Tuning a helical minibinder against a PadR domain

A tyrosine that meets an asparagine from one binder helix and two hydrophobic side chains from the other is the landmark of this site. It belongs to the target, a transcription regulator PadR N-terminal domain-containing protein from Bacteroidota. All structures and effects here come from computational prediction, so real binding may differ.

Target sequence: MYKKLNDMENNTTSNEYVRGTLKTIVLNLLAEHDRMYGYEITQEVKDRTGGAIALTFGALYPVLHKLEQEGLLITESVEVDGRLRKYYSLTSPGNEVARAKTNDLERFVEAIKLLLAPRSLATD

Starting minibinder, 87 residues: SGANSPEARRIRRQLQRIKERAQILMDQANEVMDELEEMQEDMDAGGDTPAARRRFARKQREFRRLIAQMDRLQAREIRLEAELAAL

In silico complex, binder last:
């Protein structure tokens, strides 16, 4: 049991960090694109991070649902190959929140980089 | 380059099939979610019966099953991409 849990944690490096930033990641991607469907969101994260971050659909769908409930994104259904595909895009409030949260996260990451930097490198 | 090898082409075909299947499952999952929302609205408007709750629970399980299938496809996709990169 513990070995299997450890293997899952190793395979999903920074799992709790992804959970803590997932809302911001989704908002940022939707701010950069006109619209995206769920599969595209997972692919873009994987591609841009070289596989270092892999969003599961089980983690993504609750975030998309909550963001829609909060009025930060809307959906549009488009017929593709005889099926309805749901696209997500930001509302105007969603774009404002995306910008603010992305800026906050960037500042946090820079602060963490300073904290984790080796002391000998900081003197130069 | 390994990009044109027969093995690399085979893996890329498998990845394309995974993408197509994941898109189909995604469209189905979204339809099931829309049905769940309609069922909830009906129950909130006075249609909340034991039978309606049972139907809702079955539909929730269908949604979770679709999500699990998509996550399994994503895991397989990641493994195949690693194999492709190793060529």
């Amino acid at each position: 049991m513990y070995k299997k849990l450890n293997d899952m944690e190793n395979n999903t490096t920074s799992n709790e960090y992804v959970r803590g930033t997932l809302k911001t990641i989704v908002l940022n991607l939707l701010a950069e694109h006109d619209r995206m469907y769920g599969y595209e969101i997972t692919q873009e994260v994987k591609d841009r991070t070289g596989g270092a971050i892999a969003l599961t659909f089980g983690a993504l769908y609750p975030v998309l649902h909550k963001l829609e409930q909060e009025g930060l994104l809307i959906t549009e259904s488009v017929e593709v190959d005889g099926r309805l595909r749901k696209y997500y895009s930001l509302t105007s409030p969603g774009n404002e929140v995306a910008r603010a949260k992305t800026n906050d996260l960037e500042r946090f990451v820079e602060a963490i980089k300073l904290l984790l930097a080796p002391r000998s490198l900081a003197t130069d | 380059s390994g990009a044109n090898s027969p093995e690399a082409r085979r893996i890329r075909r498998q990845l394309q099939r995974i993408k197509e299947r994941a898109q189909i499952l995604m469209d189905q999952a979204n339809e099931v979610m829309d049905e769940l929302e309609e069922m909830q609205e009906d129950m909130d408007a006075g249609g909340d019966t034991p039978a309606a709750r049972r139907r809702f629970a079955r539909k929730q399980r269908e949604f979770r099953r679709l999500i699990a299938q998509m996550d399994r496809l994503q895991a397989r996709e990641i493994r195949l991409e690693a194999e492709l990169a190793a060529l």

That tyrosine is target Y61, which forms an aromatic surface with target Y39 and F57. Binder helix 1 crosses this surface and reaches the target's basic strand residues R83, R85 and K86. Helix 2 covers target F57 and continues toward target Q43 and K46. Substitutions are always in the binder, and each step is compared with the template, meaning the best design so far.

1. M33K changes a helix 1 methionine with no stable target contact, and E77Q neutralizes a helix 2 glutamate that hydrogen bonds to target Y39 and Q43. The pair is predicted to improve binding and gives a new template. K33 lies against target Y61 and hydrogen bonds to target H65, while Q77 keeps the Q43 bond. The lysine's new contacts may outweigh its closeness to the positive target K86, though either substitution could be responsible.

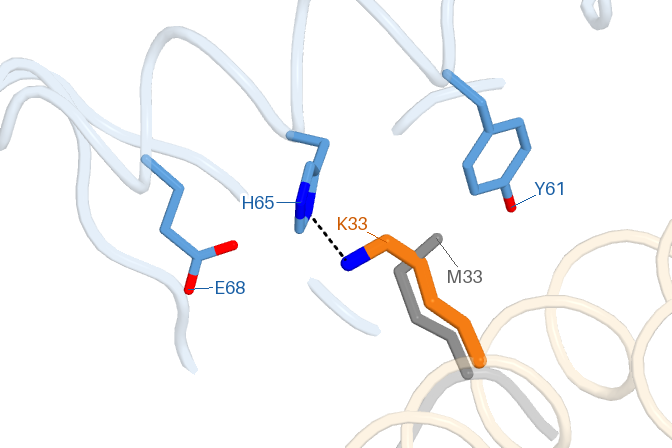
M33K near target Y61, H65 and E68, with the old side chain gray, the new one orange and target residues blue. Dashes in these pictures mark polar contacts in a single prediction; the description keeps to bonds found in a majority of the models.

2. A22R enlarges a helix 1 alanine resting on target Y39, and Q74H replaces a helix 2 glutamine that hydrogen bonds to the backbone of target L55. Together they are predicted to impair binding severely. The binder can no longer be placed reliably, so there are no new contacts to read. Arginine may simply not fit where the alanine sits.

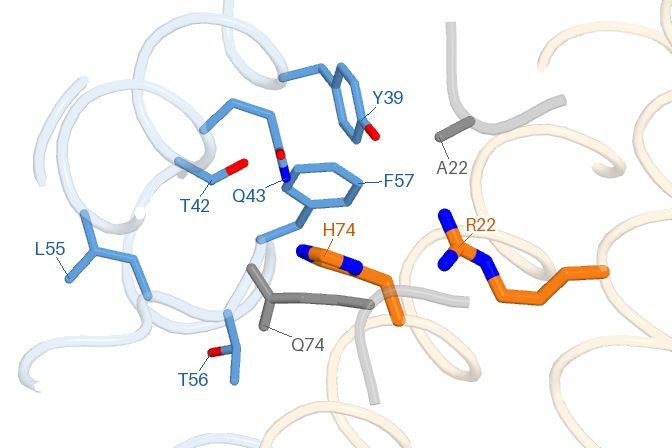
Q74H and A22R with target Y39, T42, L55 and F57.

3. I24A trims a side chain touching target R83, N30S shortens one that hydrogen bonds to target Y61, and F63W enlarges a helix 2 ring lying against that tyrosine. Predicted binding is much impaired. A24 and W63 keep their partners, but S30 touches only target K86, and binder D71 loses its bond to the target G58 backbone. The missing hydrogen bonds are a plausible cause.

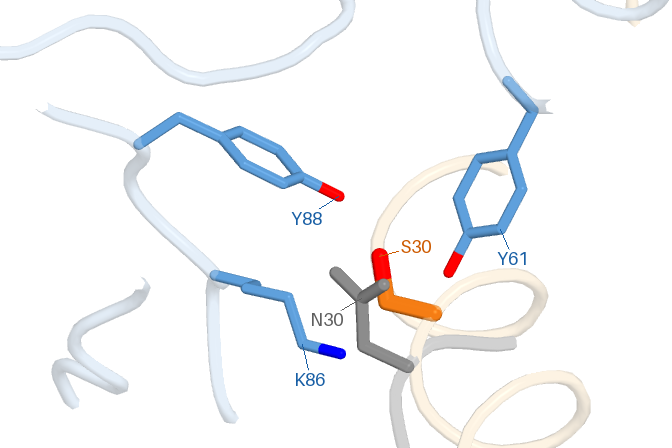
N30S beside target Y61, K86 and Y88.

4. K19Y replaces a helix 1 lysine lying on target Y39. D71L replaces a helix 2 aspartate that hydrogen bonds to the backbone of target F57 and G58. This step is predicted to impair binding. The binder docks differently, with Y19 among target Y39, F57 and Y61, and L71 only grazing target M8. Leucine's side chain cannot hydrogen bond, which may release an anchor for the earlier arrangement.

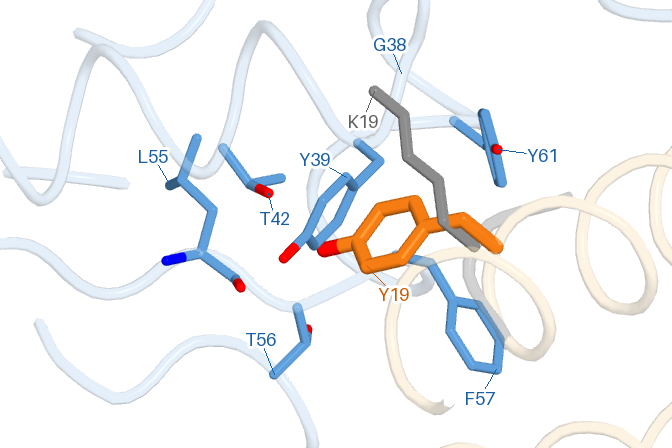
K19Y among target Y39, T42, F57 and Y61, with the old binder laid onto the new pose.

5. A22Y puts a ring where alanine meets target Y39, and D34Q neutralizes the helix 1 partner in a salt bridge with target K86. The combination is predicted to impair binding greatly. Y22 still touches Y39, but the binder shifts, Q34 finds no lasting partner, and binder N30 lets go of target Y61. Crowding and the lost charge pair could both contribute.

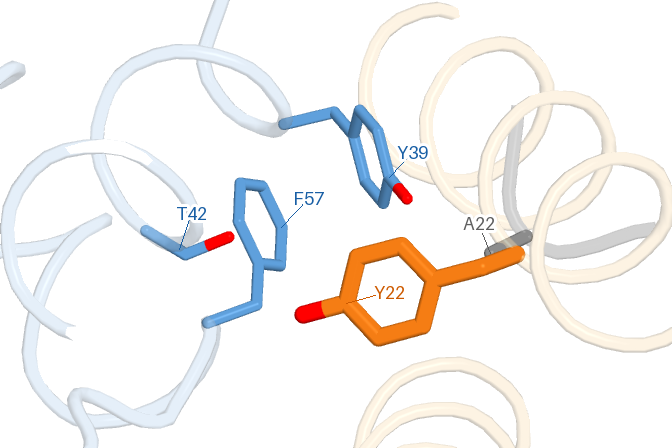
A22Y beside target Y39, T42 and F57.

6. A22W brings a larger ring to the same contact with target Y39, while K33M removes the lysine that hydrogen bonds to target H65. A large impairment of binding is predicted. W22 touches Y39, and M33 touches target L5, Y61 and H65 without the bond. The binder shifts, separating its I67 from target Y61 and loosening D71 against target F57, perhaps because tryptophan wedges the surfaces apart.

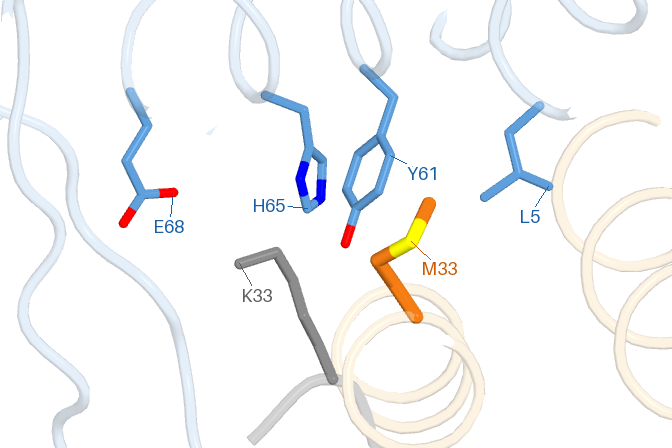
K33M with target L5, Y61, H65 and E68.

7. A22D adds charge beside target Y39, E37D shortens a helix 1 residue that grazes target H65, and D71E lengthens the aspartate bonded to the target backbone. These are predicted to impair binding sharply. In a shifted pose, D22 touches target Y39 and F57, D37 stays marginal, and E71 touches target T56 but loses both backbone bonds. Those bonds probably depend on reach as well as charge.

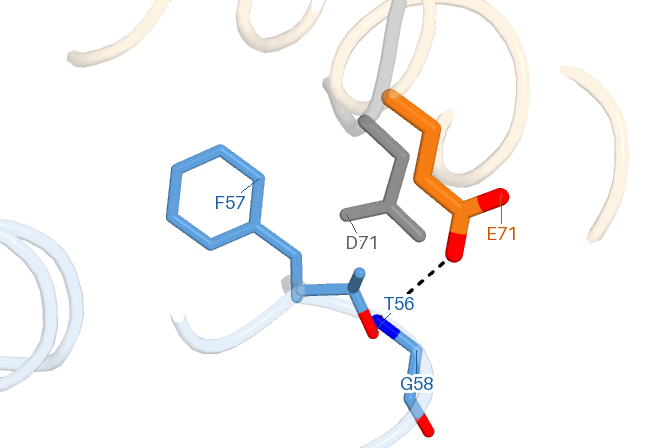
D71E beside target T56, F57 and G58.

8. I24L swaps isomers against target R83, and A29L enlarges a helix 1 alanine that only brushes target Y61. Modelled binding is strongly impaired. L24 keeps the R83 contact and L29 rests on Y61, while binder N30 stops packing against that ring. The leucine may crowd its neighbor, but so small a change in contacts hardly explains the size of the loss.

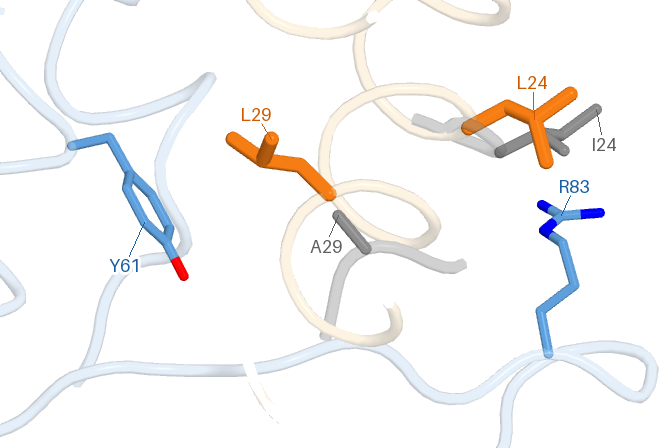
I24L and A29L with target Y61 and R83.

9. D27E lengthens the helix 1 aspartate that forms salt bridges with target R83 and R85, and M70L replaces a helix 2 methionine lying on target F57. The two are predicted to impair binding heavily. Both bridges and the F57 contact survive, but binder Q23 slips off target Y39 and binder N30 loses its packing on target Y61. Even conservative substitutions may disturb the fit nearby.

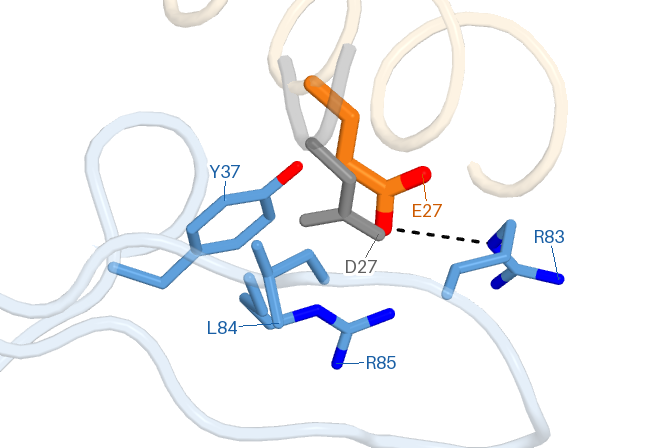
D27E with target Y37, R83, L84 and R85.

10. Three helix 1 positions change: I24E against target R83, M26N against target G38 and Y39, and N30D against target Y61 and K86. This set is predicted to improve binding and joins the template. E24 stays on R83 without a salt bridge, N26 hydrogen bonds to the Y39 backbone, and D30 keeps the Y61 bond while adding one to the K86 backbone. Backbone bonds and extra negative charge near the basic strands may share the credit.

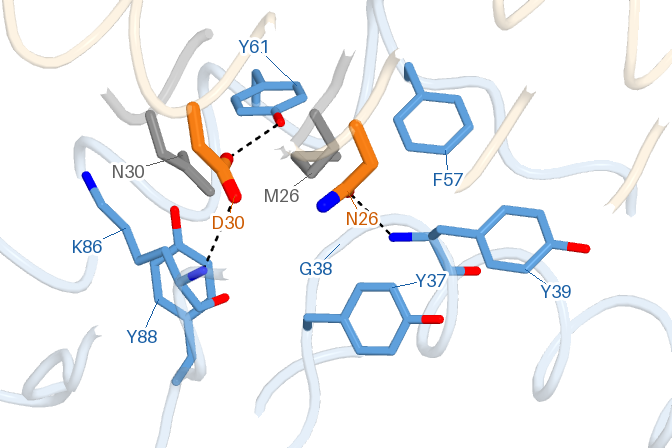
M26N and N30D with target Y37, Y39, Y61 and K86.

11. On helix 2, Q60D alters a position with no lasting target contact, while D71Y and Q74N replace the residues bonded to the target backbone at F57 and G58, and at L55, respectively. The step is predicted to impair binding severely. No dependable pose emerges. Losing the aspartate is a reasonable suspect, given steps 4 and 7, though it is never changed alone.

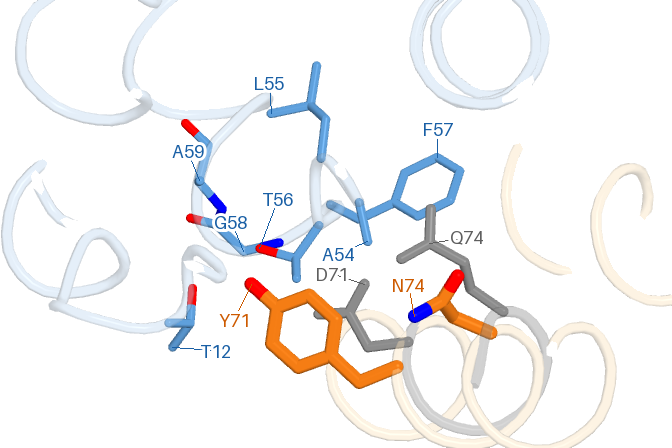
D71Y and Q74N near target L55, T56, F57 and G58, with the variant laid onto the earlier design's pose.

12. E37T replaces the glutamate skimming target H65, and Q60Y puts a ring in place of a glutamine with no stable target partner. Predicted binding is essentially unchanged, and the template stays. Neither new residue engages the target consistently, which probably explains the tolerance.

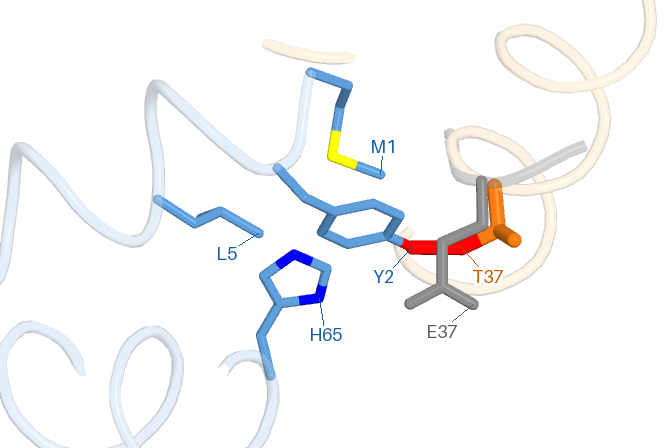
E37T with target M1, Y2, L5 and H65.

13. D30Q replaces the aspartate bonded to target Y61 and the K86 backbone, and Q74N shortens the glutamine reaching the target L55 backbone. They are predicted to impair binding substantially. Q30 hydrogen bonds to target Y61 and Y88 but gives up the K86 backbone, and N74 merely brushes target Q43 and K46. The new bonds apparently do not compensate for those lost.

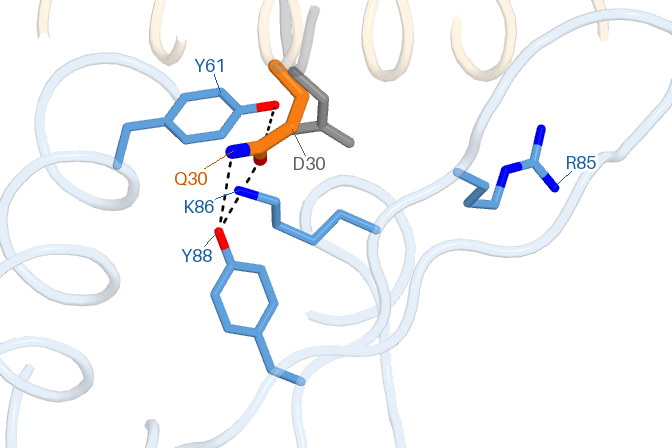
D30Q among target Y61, R85, K86 and Y88.

14. E24I and D30N restore the starting residues at the contacts with target R83 and with target Y61 and K86, while R64A removes a helix 2 arginine with no persistent target contact. Binding is predicted to be greatly impaired. I24 still touches R83, but N30 makes neither of the aspartate's hydrogen bonds, although binder N26 gains one to Y61. This suggests the acids matter in step 10, with R64A a possible confounder.

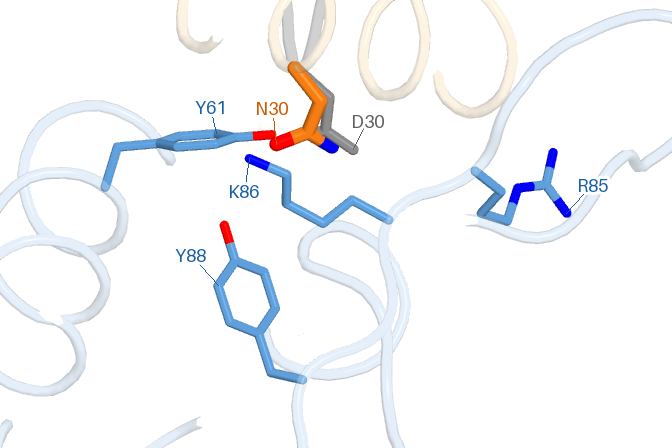
D30N among target Y61, R85, K86 and Y88.

15. D27W replaces the partner of target R83 and R85, D30Q changes the partner of target Y61 and K86, and Q77E restores a charge at the bond to target Q43. The trio is predicted to impair binding drastically. The binder's position is too uncertain to assign contacts. Removing two carboxylates that face a basic patch is a likely cost.

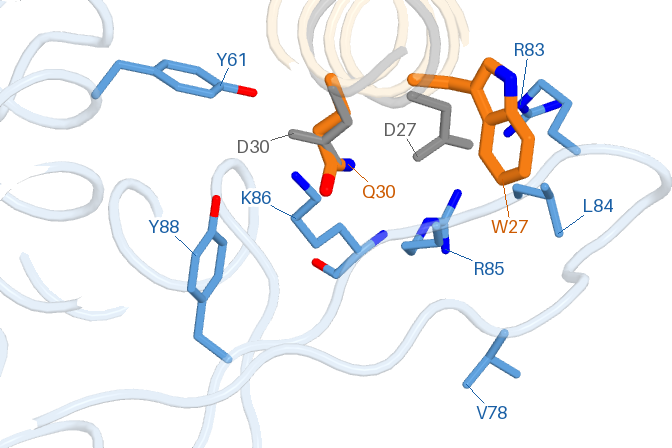
D27W and D30Q near target Y61, R83, R85 and K86, with the variant laid onto the earlier design's pose.

16. L36Y changes a helix 1 leucine with no regular target contact, and E81D shortens the helix 2 glutamate paired with target K46. The prediction leaves binding about the same, so neither is kept. Y36 remains unengaged and D81 preserves the salt bridge, perhaps because a flexible lysine can follow either acid.

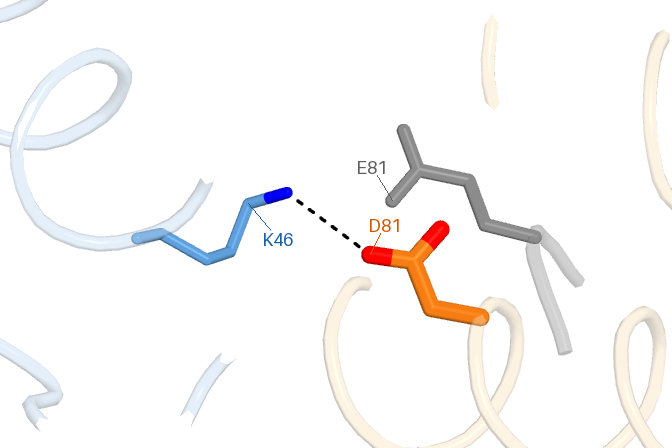
E81D beside target K46.

17. M70Y replaces the methionine on target F57, and Q74H replaces the glutamine bonded to the target L55 backbone. The pair is predicted to improve binding and is carried forward. Y70 nestles against target Y39, T42 and F57 and hydrogen bonds to T42. H74 trades the backbone bond for contact with target T42 and K46, and binder I78 now meets target A54. Tyrosine seems suited to this aromatic patch with a polar edge. Histidine's presence here also points to A22R as the problem in step 2, although the templates differ.

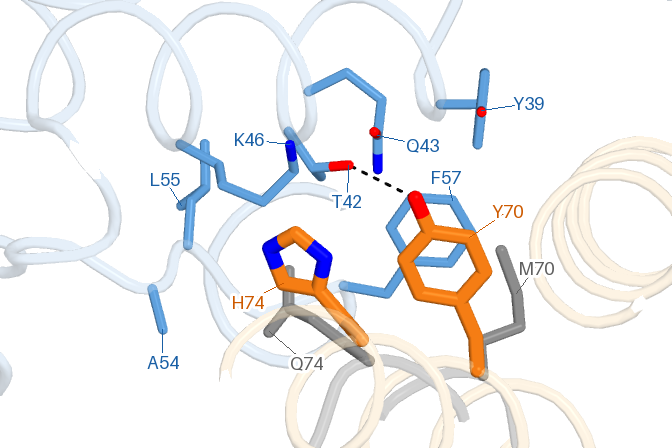
Q74H and M70Y with target Y39, T42, K46 and F57.

The design from step 17 is the best overall and is predicted to bind far better than the start. It carries I24E, M26N, N30D, M33K, M70Y, Q74H and E77Q.

Final sequence: SGANSPEARRIRRQLQRIKERAQELNDQADEVKDELEEMQEDMDAGGDTPAARRRFARKQREFRRLIAQYDRLHARQIRLEAELAAL

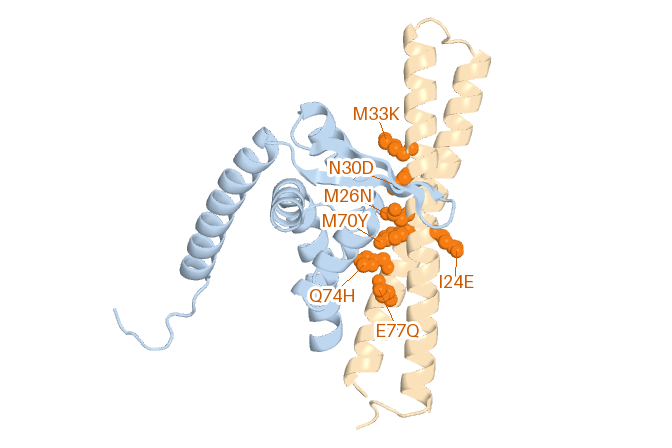
The final complex, with the target pale blue, the binder pale orange and side chains that differ from the start as orange spheres.

The predictions favor a binder that covers the target's aromatic surface and surrounds it with well-placed hydrogen bonds. Since every step combines substitutions, preferences at single positions are inferences. Binder F63 and I67 supply hydrophobic cover for target Y61, while a tyrosine at binder position 70 spans target Y39 and F57 and bonds to T42. Short polar side chains, binder N26, D30 and D71, grip the target backbone.

Around that center, the predictions favor acids facing the target's basic residues: binder D27 for target R83 and R85, binder D34 for target K86, and either acid at binder position 81 for target K46. Binder H74 and Q77 suit the target helix bearing T42 and Q43, while binder positions 36, 37 and 60 appear more forgiving.

Binder position 22 is best kept small, since every variant with a larger residue there has much weaker predicted binding. The predictions also argue against replacing the binder's aspartates at 27, 30 and 71, even with close chemical relatives.